Mutating a nanobody against an ACT domain-containing protein

The target is an ACT domain-containing protein from Gammaproteobacteria.

Target sequence: MPRNGGPRLAIVNANVPHMIERISKAISGAGINIMDMLNKSRGDIACTLVDTAASVSAETVAQISDIEGVLGVRVL

Starting nanobody, numbered sequentially along the chain: QVQLVESGGRLVQTGGSLRLSCAASGDTDSIDYLGWFRQAPGKEREFVAAIQVEDGSTYYADSVAGRFTISRDNAKNTVALQMNSLKPEDTAIYYCAAVQLYEDGDIDAYWGQGTQVTVSS

Structure prediction before any mutation:
């Protein structure tokens, strides 16, 4: 997924059902528009890239980090 | 490439403690996440715990939060899992995992061969 120059999150997660839904809900619940999203998997592990309209707060990063199956959250 | 070797799995009693260790070797400078998964007989492999190498942030499955602690020794390229208050449902083969994240969202995942943990009642 090409960069657009805006904020990007990388979430590495276990490849479990509803992960994209839960990530999207956390970001949208913070009032931040998702501009683009990509999920790629390698067996039991996946990465979700999310381009957002505004920078995601540390509180929202912590909320995503609390989703069961998340291995890490990185602001790119 | 990255090689991972787990150690420390054994039989322990309910309520007991156990420390697993994982040694990483090879091209370890590119690893972004280190962690542990486990697989009980007849079940899919499930996430247990992970540590983000860049900042040391830790992540846990709900079933182990407050009981297990992941840590990393930078000098030795090792990651450890301290397991306290063990329950029979923690019985599984524990796998060390390493993840390299690429900027386009691609990943490489590397796995150890596993170490057996058995928790008796």
């Amino acid at each position: 997924m090409p960069r657009n120059g805006g904020p990007r999150l990388a979430i590495v997660n276990a490849n479990v059902p509803h992960m994209i839904e839960r990530i999207s809900k956390a970001i949208s619940g913070a009032g931040i528009n998702i501009m683009d999203m990509l999920n790629k998997s390698r067996g039991d592990i996946a990465c979700t890239l999310v381009d957002t309209a505004a920078s995601v707060s540390a509180e929202t990063v912590a909320q995503i980090s609390d989703i069961e199956g998340v291995l890490g959250v990185r602001v790119l | 490439q990255v090689q991972l070797v787990e150690s420390g799995g054994r039989l322990v009693q309910t309520g007991g403690s156990l420390r697993l260790s994982c040694a990483a070797s090879g091209d370890t400078d590119s690893i972004d996440y280190l962690g542990w998964f486990r697989q009980a007989p007849g079940k899919e492999r499930e996430f247990v715990a992970a540590i983000q190498v860049e900042d040391g942030s830790t992540y846990y499955a709900d079933s182990v939060a407050g009981r297990f602690t992941i840590s990393r020794d930078n000098a030795k390229n090792t990651v450890a899992l301290q397991m306290n208050s063990l329950k029979p449902e923690d019985t599984a083969i524990y796998y060390c995992a390493a993840v390299q994240l690429y900027e386009d969202g691609d990943i490489d995942a590397y796995w150890g061969q596993g170490t057996q943990v058995t928790v008796s009642s």

None of these nanobodies has been made or assayed, so every structure and binding effect below is a prediction.

The first variant is D104N/G105I, in the nanobody's CDR3. Asp104 forms a salt bridge with the target's Lys40, while Gly105 only grazes Lys40, Cys47 and Leu49. The pair is predicted to impair binding, and the starting design remains the parent. The variant has no reliable modelled pose, so its contacts cannot be read. Losing a charge could be costly, as could forcing a branched side chain into a glycine's place, but the two effects cannot be separated.

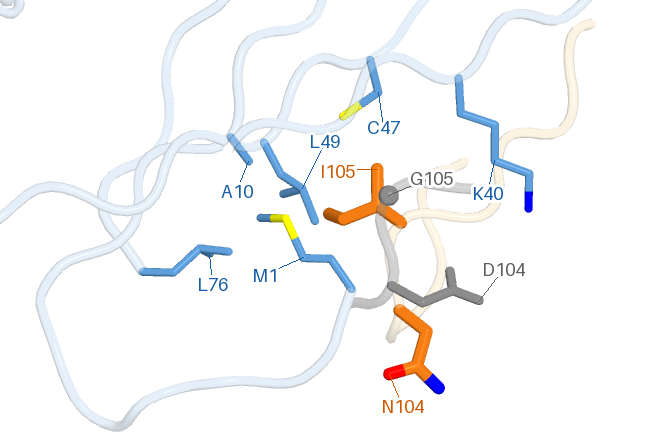
D104N/G105I is shown near target residues including Lys40, Cys47 and Leu49, with old side chains in gray, new ones in orange and the target's residues in blue. Dashes in these pictures mark polar contacts in a single prediction; the text counts only contacts that most of the models share.

Y33I changes a CDR1 tyrosine that lies against the target's Val12, Leu71 and Gly72. The modelled interface improves, and this variant becomes the parent. Ile33 keeps Val12 and Leu71 but gives up Gly72. Elsewhere, the binder's Gln52 gains a hydrogen bond to the backbone of Val73, its Asp62 a backbone hydrogen bond to Glu68, and its Glu103 a salt bridge with Arg3. A compact aliphatic side chain probably suits this hydrophobic patch while letting neighbouring residues settle closer.

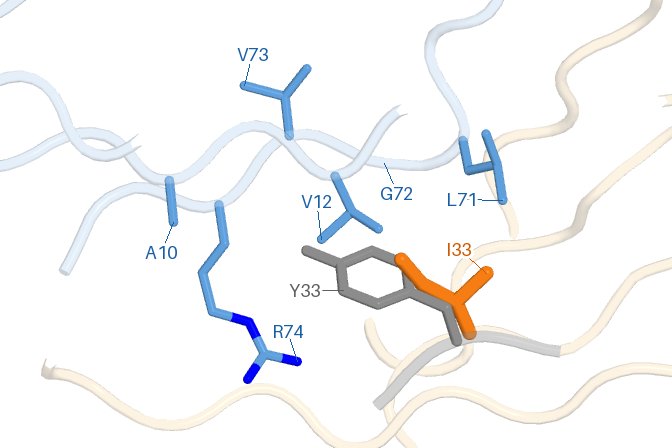
Y33I is shown with the target's Val12, Leu71 and Gly72 and their neighbours.

E54R/A109P combines mutations in CDR2 and CDR3. Glu54 makes a salt bridge with the target's Arg74, and Ala109 has only marginal contact with the target's Ile45. Together they are predicted to stabilize the complex, and both are carried forward. Pro109 rests against the target's Arg42, the binder's Gln52 meets Gly72, and its Tyr59 hydrogen-bonds to the backbone of Val73. Arg54, however, puts a positive charge beside Arg74, which should be unfavorable. Proline's contact and rigidity may outweigh that cost, but neither mutation is tried alone.

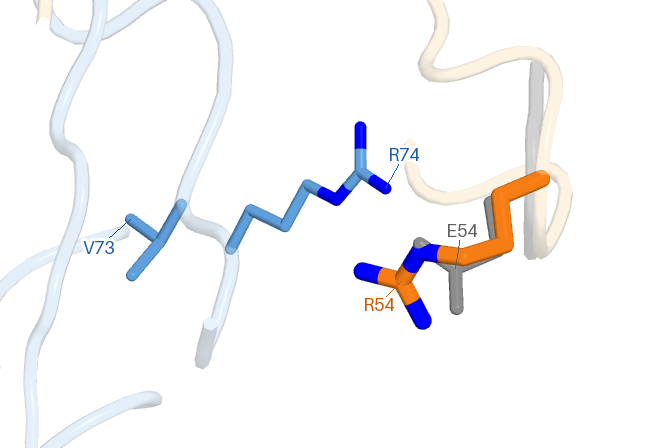
E54R is shown beside the target's Val73 and Arg74.

Next comes Y59H/G105P. Tyr59, in CDR2, covers the target's Ser65, Val70, Leu71 and Gly72 and hydrogen-bonds to the backbone of Val73; Gly105 again just brushes Lys40, Cys47 and Leu49. This variant scores far below the parent and is discarded. His59 loses Gly72 and Val73, hydrogen-bonding instead to Ser65 and the Leu71 backbone. Pro109 is retained, and the new Pro105 presses against Leu38, Lys40, Cys47 and Leu49, while the binder's Phe37 reaches Asp44. New contacts evidently need not mean a better fit. Proline may distort the loop at position 105, though the histidine could also be responsible.

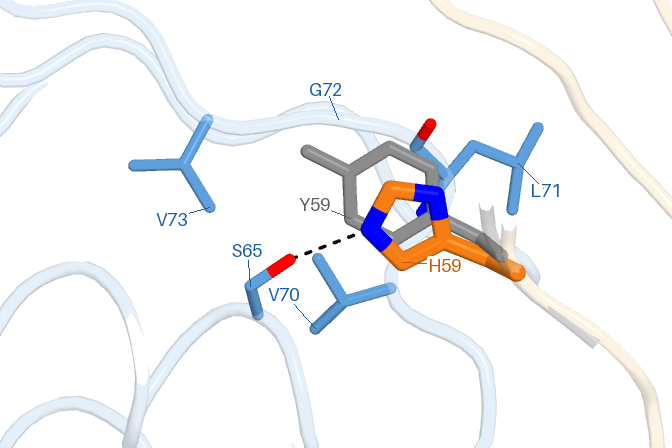
Y59H is shown with the target's Ser65 and the stretch from Val70 to Val73.

D106N removes the charge from a CDR3 aspartate that pairs with the target's Arg42. Predicted binding is essentially unchanged, so the parent stays. Asn106 hydrogen-bonds to the target's Lys40, while the binder's Asp108 takes over the salt bridge with Arg42 and its Ile107 adds a backbone hydrogen bond to that arginine. A loop with several acidic residues can apparently cover for the loss of one.

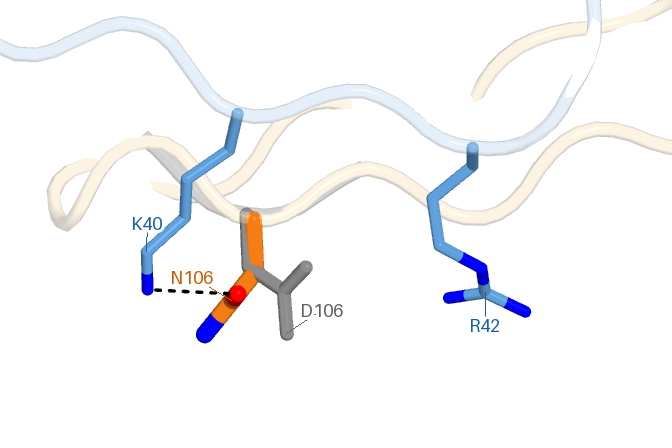
D106N is shown with the target's Lys40 and Arg42.

D55E lengthens a CDR2 side chain that has no lasting contact with the target. The mutation is predicted to improve binding and joins the parent. Glu55 forms a salt bridge with the target's Arg74, and the binder's Asp32 now lies against the same arginine. The extra methylene probably brings the carboxylate within reach, replacing the pairing that position 54 once supplied.

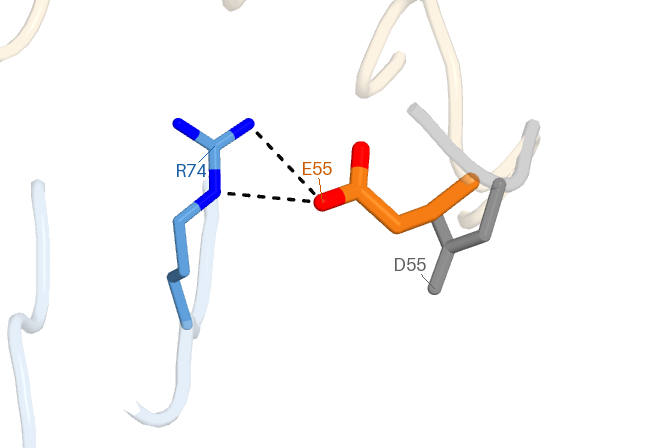
D55E is shown beside the target's Arg74.

Q100R puts a positive charge at a CDR3 position where glutamine makes no persistent target contact. The variant scores level with the parent and is not kept. Arg100 finds no partner either, which probably explains why its charge matters so little.

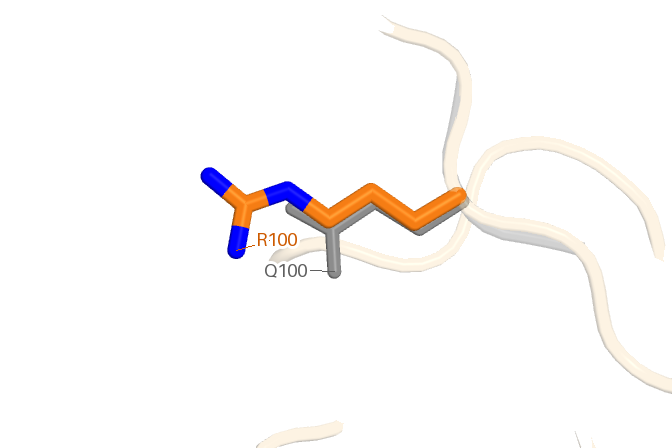
Q100R is shown with no target residue close enough to be drawn.

Y59V replaces the tyrosine that spans the target's Ser65 and Val70 to Gly72 and bonds to the Val73 backbone. Here the modelled interface deteriorates, and the parent keeps Tyr59. Val59 touches only Leu71. The losses spread to other binder residues: Gln52 loses its hydrogen bond to Val73, Glu55 its salt bridge with Arg74, and Glu103 its backbone hydrogen bond to Arg8. Valine is short and cannot hydrogen-bond through its side chain, and that combination may let the nanobody shift.

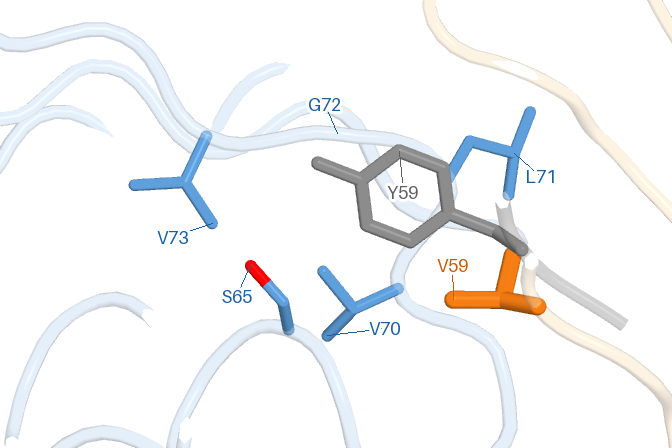
Y59V is shown with the target's Ser65 and residues Val70 to Val73.

E55Q/Y59S alters both the glutamate paired with the target's Arg74 and that same tyrosine, with its broad contact and its bond to Val73. The model rates the variant about equal to the parent, which is retained. Gln55 has no stable contact, Ser59 hydrogen-bonds to the backbone of the target's Val70, and the binder's Glu103 loses its bond to Arg8. Serine's hydroxyl may provide an anchor that valine lacks, but the contacts do not really explain why so much is lost at so little cost. Neither Tyr59 nor the Glu55 salt bridge can be called indispensable.

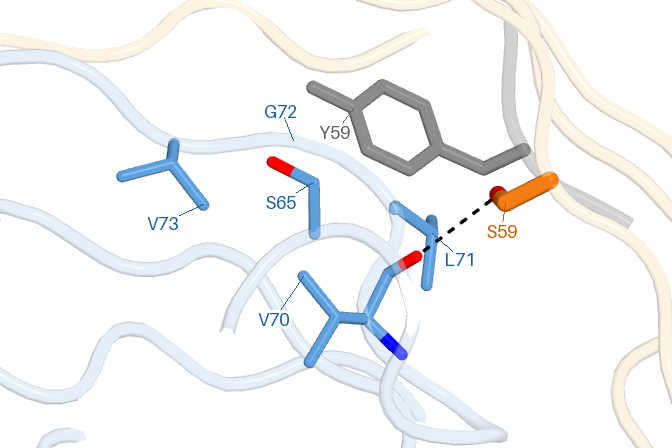
Y59S is shown near the target's Ser65, Val70, Leu71, Gly72 and Val73.

D29L swaps a CDR1 aspartate that does not engage the target for a hydrophobic residue. No appreciable effect on binding is predicted, and the parent stands. Leu29 also stays clear of the target, so it presumably has no surface there to bury itself against.

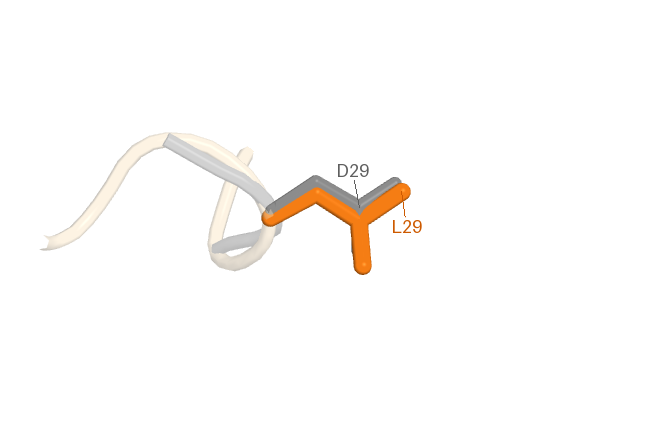
D29L is shown without any target residue in drawing range.

Q52F introduces an aromatic ring in CDR2, where Gln52 touches the target's Gly72 and hydrogen-bonds to the backbone of Val73. It is predicted to destabilize the complex severely and is rejected. Phe52 lies along Gly72, Val73 and Arg74 but cannot make the hydrogen bond. The binder's Tyr59 also loses its own bond to Val73 and its contact with Val70. This stretch of target strand seems to need a polar partner for its backbone, and a bulky ring may both cover those groups and displace the tyrosine.

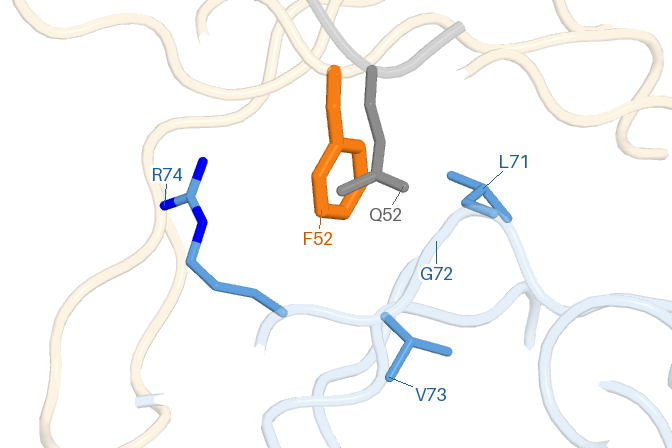
Q52F is shown against the target's Leu71, Gly72, Val73 and Arg74.

L34N makes a CDR1 residue polar at a position with no sustained target contact. The modelled interface is about as good as before, and the mutation is left behind. Asn34 does not engage the target either. The binder's Ile107 gains a backbone hydrogen bond to Arg42, apparently too small an adjustment to matter.

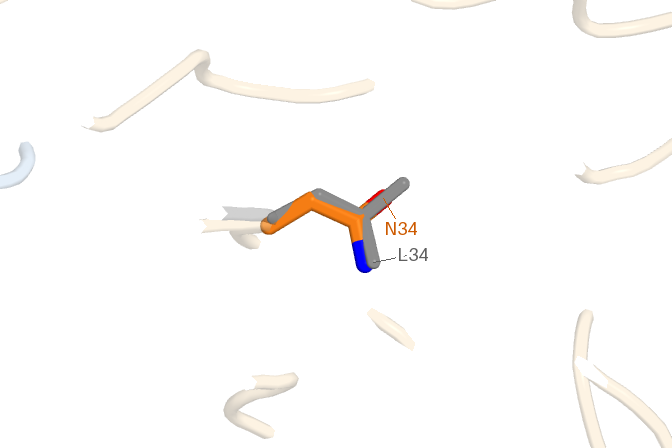
L34N is shown with no target residue near enough to appear.

D32N/P109N places asparagine at two contact positions. Asp32, in CDR1, lies against the target's Arg74 and forms a salt bridge with it, while Pro109 leans on the target's Arg42. The variant scores below the parent and is dropped. Asn32 hardly reaches Arg74. Asn109 touches Arg42 and Ile45 and hydrogen-bonds to the Arg42 backbone, and the binder's Ile107 also bonds to Arg42. Since contacts grow around position 109, the lost salt bridge is a plausible cause, but losing proline's rigidity could matter too.

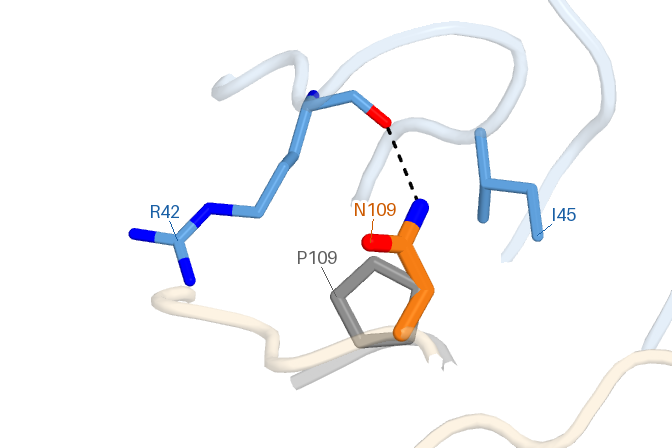
P109N is shown with the target's Arg42 and Ile45.

S57N enlarges a CDR2 serine that holds no steady contact with the target. Predicted binding hardly moves, so the parent is unchanged. Asn57 is similarly unengaged, and exchanging one small polar residue for another here probably leaves the interface undisturbed.

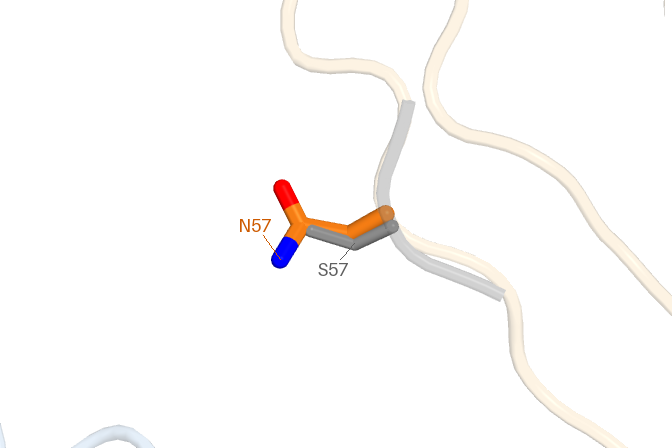
S57N is shown with no target residue within drawing distance.

D106E lengthens the aspartate that pairs with the target's Arg42 while preserving its charge. The complex is predicted to be about as stable as the parent's, and Asp106 stays. Glu106 turns to the target's Lys40, lying against it and forming a salt bridge. As with asparagine, the position seems to trade one basic partner for another with no net gain.

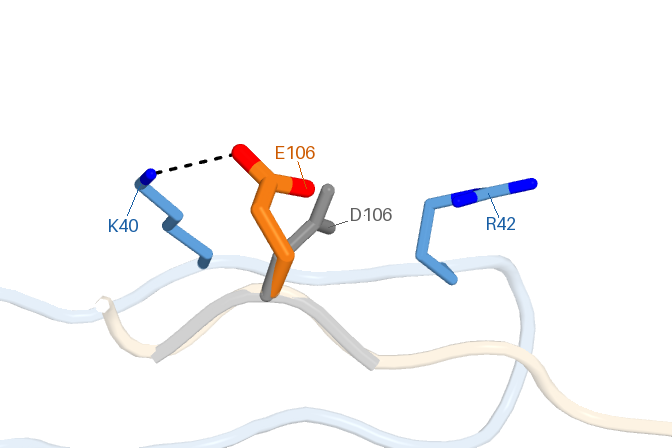
D106E is shown near the target's Lys40 and Arg42.

T28V/Q100R changes a CDR1 threonine and a CDR3 glutamine, neither of which has a lasting hold on the target. The variant scores about the same as the parent and is not adopted. Val28 and Arg100 likewise make no stable contact, consistent with the neutral result for Q100R alone.

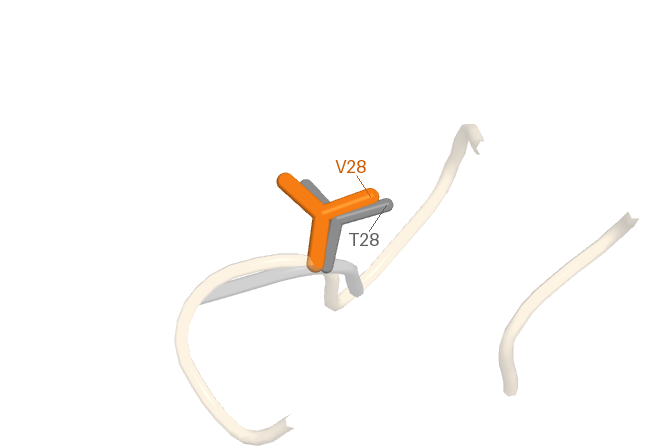
T28V is shown with no target residue close enough to include.

The best design overall is Y33I/E54R/D55E/A109P. It scores far above the starting nanobody, and its interface is predicted with confidence.

Final sequence: QVQLVESGGRLVQTGGSLRLSCAASGDTDSIDILGWFRQAPGKEREFVAAIQVREGSTYYADSVAGRFTISRDNAKNTVALQMNSLKPEDTAIYYCAAVQLYEDGDIDPYWGQGTQVTVSS

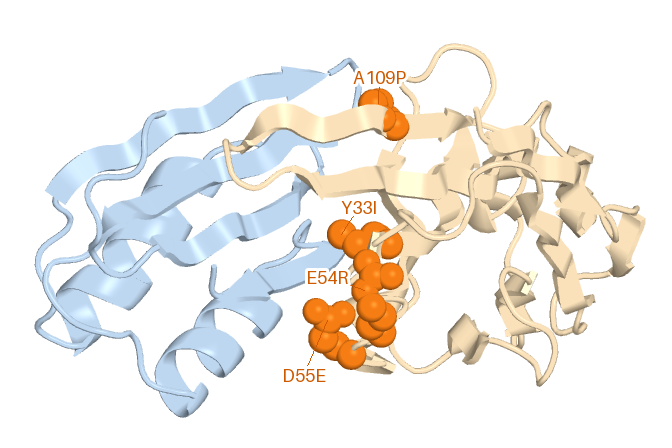
The whole final complex is shown with the target in pale blue, the binder in pale orange and the side chains that differ from the start as orange spheres.

The predictions favor a binder that covers the target's hydrophobic patches with well-fitting nonpolar side chains. The binder's Ile33, Phe37, Phe47 and Ala50 surround Leu71, with isoleucine preferred to tyrosine at position 33. Its Phe37, Val99, Ile107 and Trp111 meet Ile45, and its Leu101 meets Val12 and Cys47. The backbone of the target's Val73 calls for hydrogen-bonding partners, supplied by Gln52 and Tyr59. Tyrosine is the safest choice at 59, although serine is tolerated alongside E55Q.

Around this core, the predictions favor complementary charge: the binder's Asp32 and Glu55 for Arg74, its Arg45 for Asp44, and an acidic or polar residue at 106 for Arg42 or Lys40. Pro109 beside Arg42 is worth keeping, though its benefit is never isolated, and Arg54 is no evidence that like charges help. The clearest things to avoid are phenylalanine at 52 and valine at 59. Replacing Gly105 or neutralizing Asp32 also looks risky, although each is tried only with another mutation. The changes tried at positions 28, 29, 34, 57 and 100, which have no steady target contact, offer no predicted gain.